# Mutating an antibody against a Streptococcus suis DUF1642 protein

This site on the DUF1642 domain-containing protein from Streptococcus suis posed a mixed chemical problem. Aliphatic side chains on strands lay beside aromatic rings on helices, with lysines, asparagines and backbone polar groups among them. A binder had to cover greasy surface without leaving buried polar groups unpaired.

Target sequence: AWLDGYEVEQEQLYTVEIPNNGGTLILACINHAIKLVDGNKHLPGKFTKESIEYAGFDWALKWAKPAEVE

Starting antibody Fv: VH: QVQLVQSGAEVKKPGASVKVSCKVSGYNFGYLVIHWVRQAPGKGLEWMGGFMPLIGDAIYAQKFQGRVTMTEDTSTDTAYMELSSLRSEDTAVYYCATRSLVVDDDSDINPWGRGTLVTVSS VL: QSALTQPPSASGSPGQSVTISCTGTSSDIGRSNYVSWYQQHPGKAPKLMIYEVSKRPSGVPDRFSGSKSGNTASLTVSGLQAEDEADYYCSSSRIGRIPWVFGTGTKVTVL

All structures and outcomes here were computed rather than measured, so real binding may differ. Residues are numbered sequentially along each chain, not by an antibody scheme. Each design was built on, and compared with, the best so far, called the template.

## Heavy-chain L101F / light-chain R31H

For L101F/R31H, predicted binding was lower. In the template, heavy-chain Leu101 rested against target Leu36 and Trp59, while light-chain Arg31 packed against and hydrogen-bonded to target Tyr54. The mutant could not be placed reliably, leaving the cause and each mutation's share unknown.

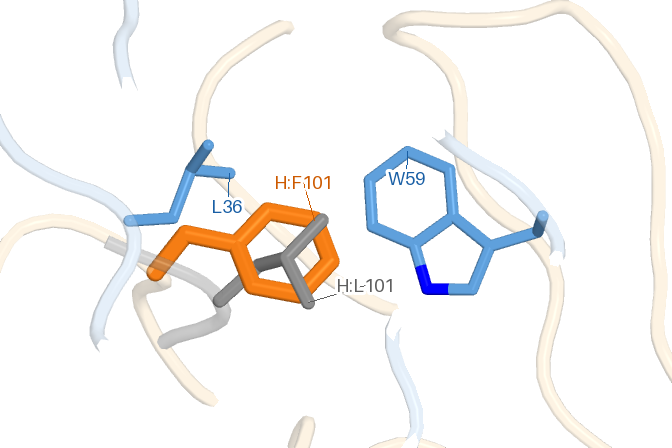
Heavy-chain L101F is shown with the old side chain in gray, the new in orange, and target Leu36 and Trp59 in blue. Throughout, dashed lines are the polar contacts of just the one model drawn; the text goes by what most predictions agree on, which may be fewer bonds.

## Light-chain R31M

Against the template, R31M won on predicted affinity and was carried forward. Methionine kept the packing against target Tyr54 but gave up arginine's hydrogen bond. A flexible nonpolar side chain can suit an aromatic ring, though these contacts alone did not explain the gain.

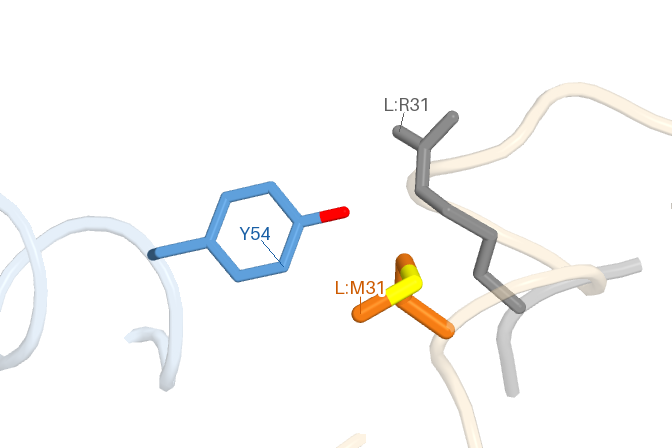
Light-chain R31M is shown beside target Tyr54.

## Light-chain I95P

I95P was predicted to make a better binder and joined the template. Isoleucine had touched target Lys35 and Phe57; proline lay against Ala55 and Phe57. New hydrogen bonds linked heavy-chain Tyr31 to target Asn20, and the backbones of light-chain Met31 and Ser32 to target Tyr54. Proline's constrained ring may have shaped CDR-L3 to fit the target's helical surface.

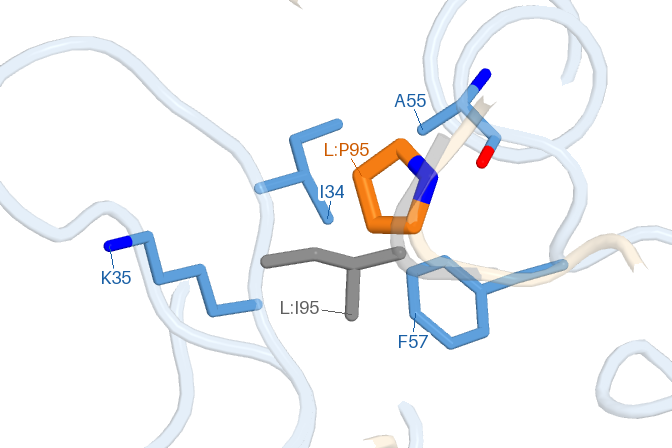
Light-chain I95P is shown with target Ile34, Lys35, Ala55 and Phe57.

## Heavy-chain L101I

With L101I, modelled binding went down. This CDR-H3 residue exchanged contacts with target Leu36 and Trp59 for contact with Phe57. Isoleucine matches leucine in size but branches nearer the backbone, suggesting that shape mattered as well as hydrophobicity.

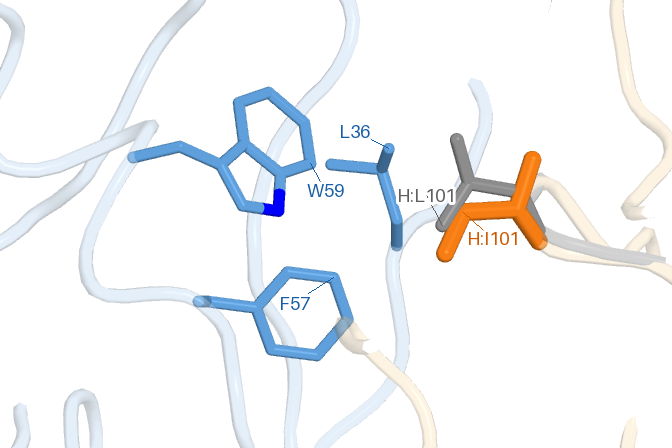
Heavy-chain L101I is shown with target Leu36, Phe57 and Trp59.

## Light-chain P95K

For P95K, predicted binding was far lower. Proline's packing against target Ala55 and Phe57 gave way to glancing contact with Ala55 and Gly56. The antibody shifted, losing hydrogen bonds to target Asn20 and Tyr54. A flexible, charged lysine probably could not replace the compact nonpolar ring.

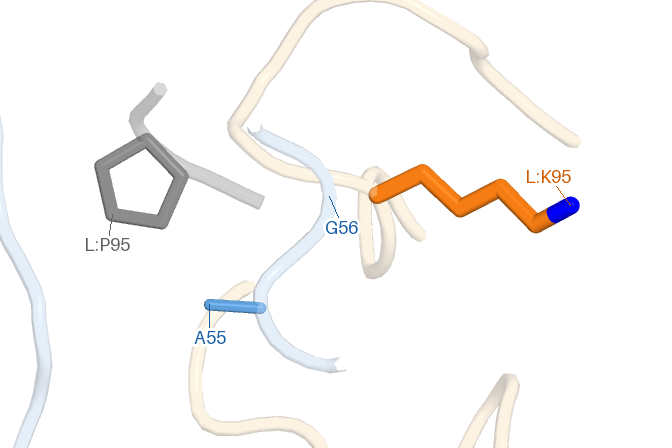
Light-chain P95K is shown near target Ala55 and Gly56, with the old binder laid onto the new pose.

## Light-chain G96K

Against the template, G96K lost heavily on predicted affinity. The glycine backbone had hydrogen-bonded to target Trp59 and the backbone of Ala55. Lysine made neither bond and only grazed target Gly56 and Trp59. Having no side chain probably let glycine bring CDR-L3 close enough to bond.

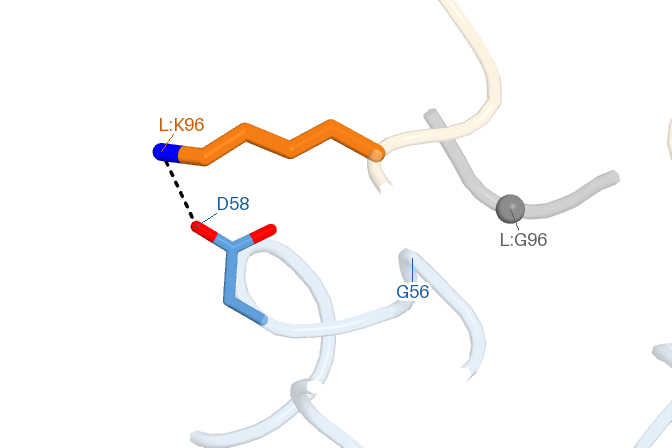
Light-chain G96K is shown near target Gly56 and Asp58, with the old binder laid onto the new pose.

## Light-chain M31R/R97S

M31R/R97S was predicted to bind better and became the template. The restored light-chain Arg31 packed against target Tyr54 without methionine's backbone hydrogen bond. Light-chain Arg97 had contacted target Gly56 and formed a salt bridge with Asp58, whereas serine merely brushed target Ala55 and Gly56. Light-chain Arg94 gained contact with target Ala55. The contacts did not readily explain the improvement, and neither mutation was tested alone on this template.

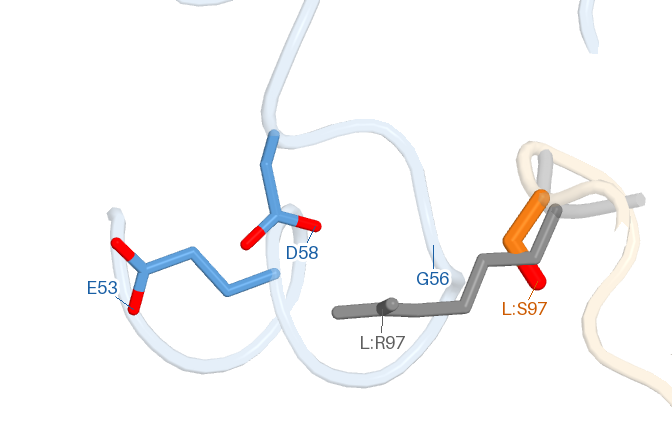
Light-chain R97S is shown with target Glu53, Gly56 and Asp58.

## Light-chain R94K

With R94K, modelled binding stayed put, so arginine remained. Lysine kept the contacts with target Ala55 and Gly56 but lost Tyr54, suggesting that this particular ring contact contributed little.

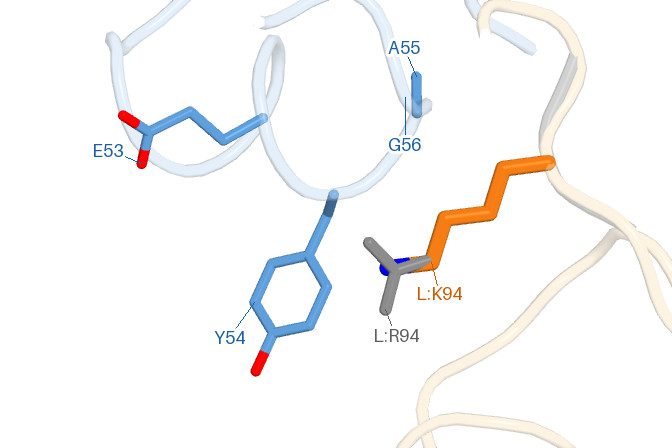
Light-chain R94K is shown with target Glu53, Tyr54, Ala55 and Gly56.

## Heavy-chain I109N

For I109N, predicted binding was steady, and the template stood. Neither side chain at this CDR-H3 position consistently reached the target, which probably explained why added polarity made little difference.

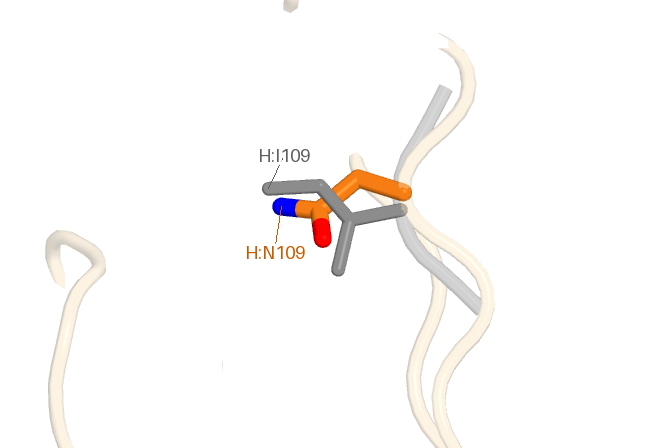
Heavy-chain I109N is shown with no target residue close enough to draw.

## Light-chain R31E

R31E tied with the template on predicted affinity and was not kept. Arginine had rested on target Tyr54, which glutamate scarcely reached. Tolerance of a charge reversal argued against any need for positive charge here.

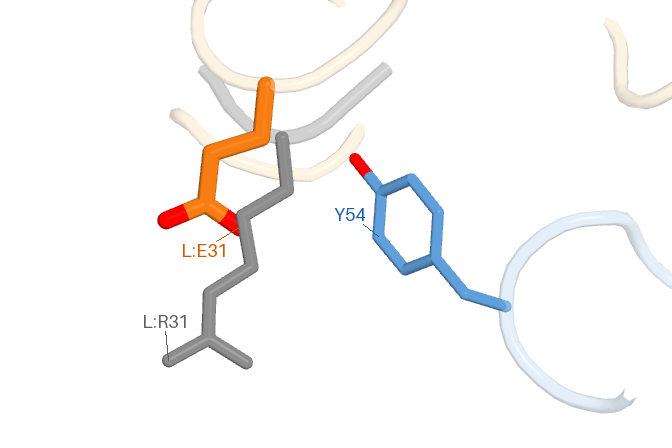
Light-chain R31E is shown beside target Tyr54.

## Heavy-chain L101K

L101K was predicted to make a far worse binder. Leucine's packing against target Leu36 disappeared, and lysine found no stable partner on the target. Placing a charge in nonpolar surroundings probably cost more than new contacts elsewhere repaid, including a hydrogen bond from light-chain Arg94 to the target Glu53 backbone.

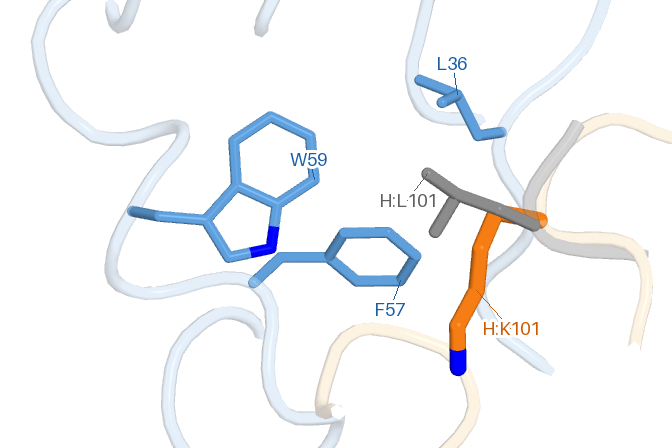
Heavy-chain L101K is shown with target Leu36, Phe57 and Trp59.

## Heavy-chain L101I/D104F

With L101I/D104F, computed binding went down. Isoleucine again met target Phe57 instead of Leu36. Replacing heavy-chain Asp104 removed a salt bridge to target Lys41, and phenylalanine only skimmed target Asp38. Because L101I alone had already fared worse, the effect of D104F remained unclear.

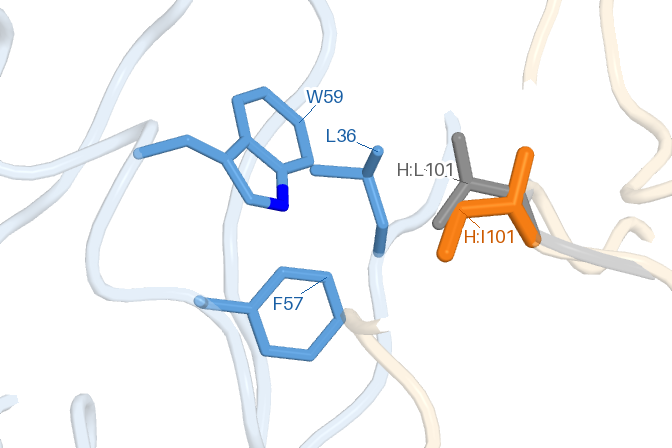
Heavy-chain L101I is shown among target Leu36, Phe57 and Trp59.

## Heavy-chain D108E

For D108E, predicted binding held level, and aspartate stayed. It had made no consistent target contact, and the longer glutamate just reached target Lys35, apparently too loosely for the opposite charges to help.

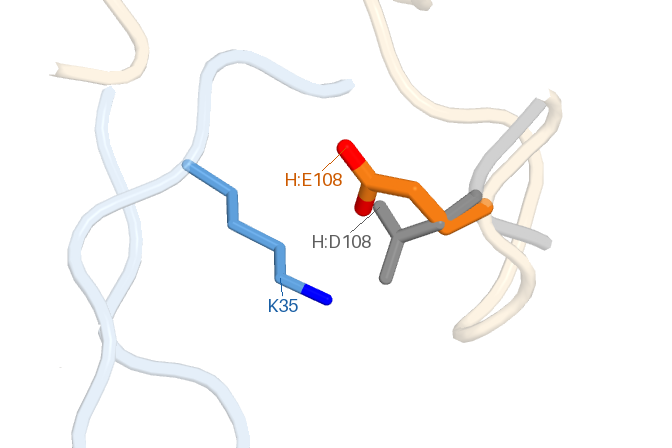
Heavy-chain D108E is shown beside target Lys35.

## Light-chain Y34F

Y34F matched the template on predicted affinity and was set aside. Removing the hydroxyl eliminated a hydrogen bond to the target Ile34 backbone and left no lasting contact. That bond may have been worth little more than the bonds to water it replaced.

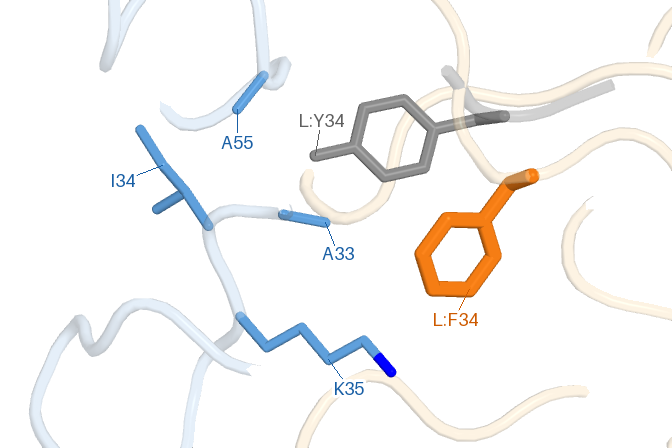
Light-chain Y34F is shown with target Ala33, Ile34, Lys35 and Ala55.

## Light-chain R94M

R94M was predicted to be roughly neutral and was not adopted. Methionine retained arginine's packing against target Tyr54 and Ala55 but lost Gly56. Together with R94K, this suggested that a long side chain sufficed, charged or not.

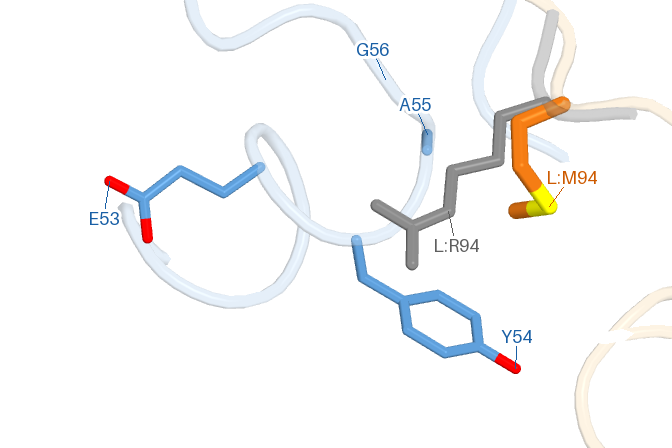
Light-chain R94M is shown with target Glu53, Tyr54, Ala55 and Gly56.

## Light-chain R31Y

With R31Y, modelled binding stayed about the same, leaving the template unchanged. Tyrosine lay against target Tyr54 as arginine had, so pairing aromatic rings offered no evident advantage.

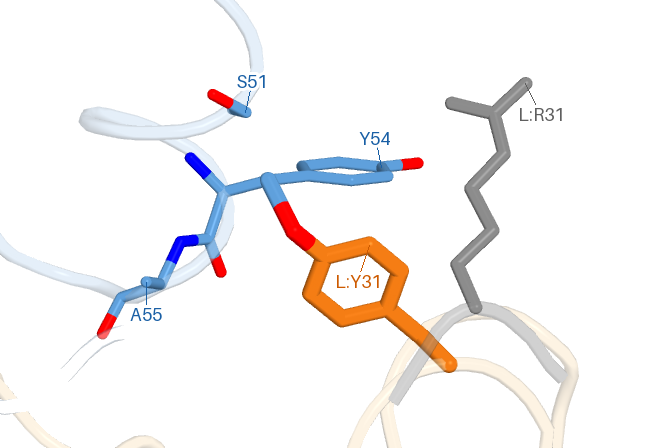
Light-chain R31Y is shown with target Ser51, Tyr54 and Ala55.

## Heavy-chain L54S

For L54S, predicted binding was far lower. This CDR-H2 leucine had packed against target Leu25, whereas serine made only faint contact with Leu25 and Asn20. Heavy-chain Tyr31 lost its hold on both target residues, and light-chain Glu52 lost its salt bridge to target Lys35. Despite new hydrogen bonds elsewhere, a small polar residue seemed to unsettle the hydrophobic patch.

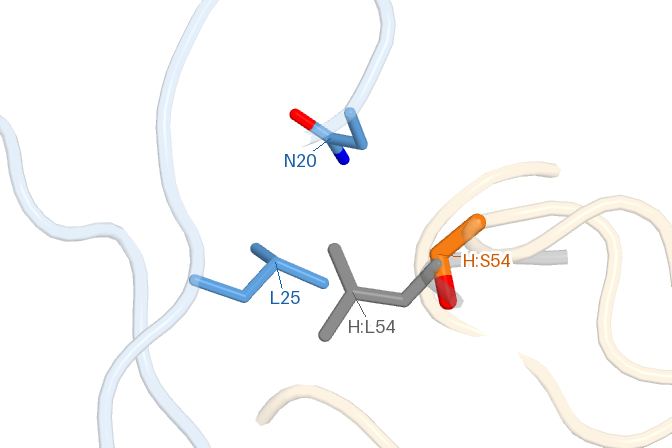
Heavy-chain L54S is shown near target Asn20 and Leu25, with the old binder laid onto the new pose.

## Heavy-chain L54V / light-chain Y34T

Against the template, L54V/Y34T lost on predicted affinity. Valine still reached target Leu25, but threonine lacked tyrosine's bond to the target Ile34 backbone. The links from heavy-chain Tyr31 to target Asn20 and from light-chain Glu52 to target Lys35 also vanished. Shorter side chains may have supported their neighbors less well, though neither mutation could be blamed alone.

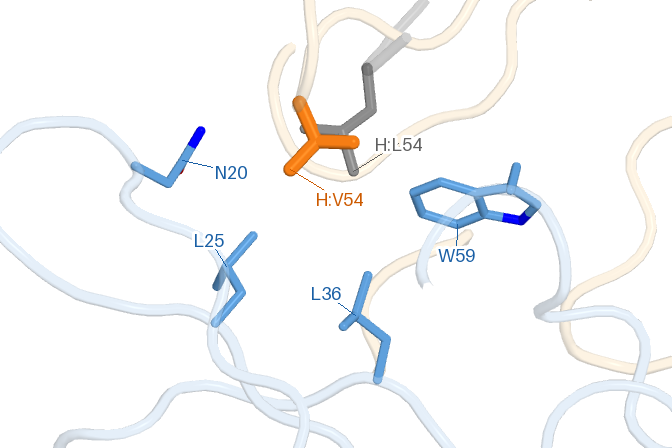
Heavy-chain L54V is shown with target Asn20, Leu25, Leu36 and Trp59.

## The final design

The best design carried light-chain I95P/R97S, with R31M having been reversed. Its predicted binding was far better than that of the starting antibody, and its interface was modelled with confidence.

Final sequence: VH: QVQLVQSGAEVKKPGASVKVSCKVSGYNFGYLVIHWVRQAPGKGLEWMGGFMPLIGDAIYAQKFQGRVTMTEDTSTDTAYMELSSLRSEDTAVYYCATRSLVVDDDSDINPWGRGTLVTVSS VL: QSALTQPPSASGSPGQSVTISCTGTSSDIGRSNYVSWYQQHPGKAPKLMIYEVSKRPSGVPDRFSGSKSGNTASLTVSGLQAEDEADYYCSSSRPGSIPWVFGTGTKVTVL

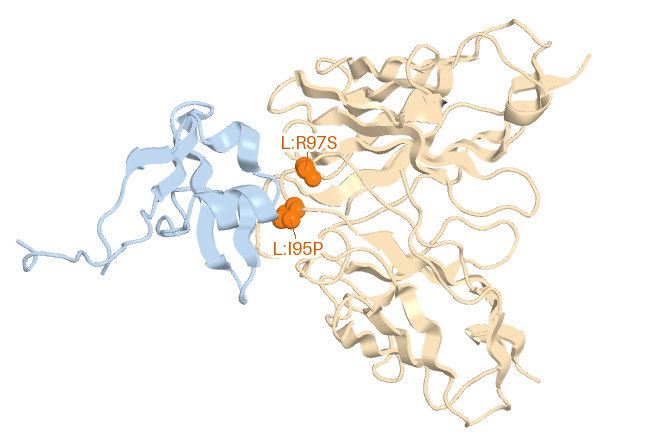
The final complex is shown with the target in pale blue, the binder in pale orange, and side chains that differ from the start as orange spheres.

## What this target wants from a binder

On the heavy chain, the predictions favored leucine at positions 54 and 101, against target Leu25 and Leu36 respectively. Heavy-chain Met52 and Ile55 covered target Trp59, while heavy-chain Val102 and Val103 lay along the target strand, the latter pairing backbones with target Leu36. These supporting residues were never mutated, so their importance was inferred only from contacts.

On the light chain, the predictions favored compact Pro95 against target Ala55 and Phe57, followed by Gly96 with its backbone free to bond to target Ala55 and Trp59. Light-chain Ser97 belonged to the best combination, although its own contribution was not isolated. Light-chain positions 31 and 94 tolerated varied chemistry.

The predictions most strongly disfavored lysine at heavy-chain 101 or light-chain 95 and 96, and serine at heavy-chain 54; even isoleucine at heavy-chain 101 carried a cost. Overall, they favored well-shaped nonpolar packing and close backbone contact, with little response to the charge changes tried at the periphery.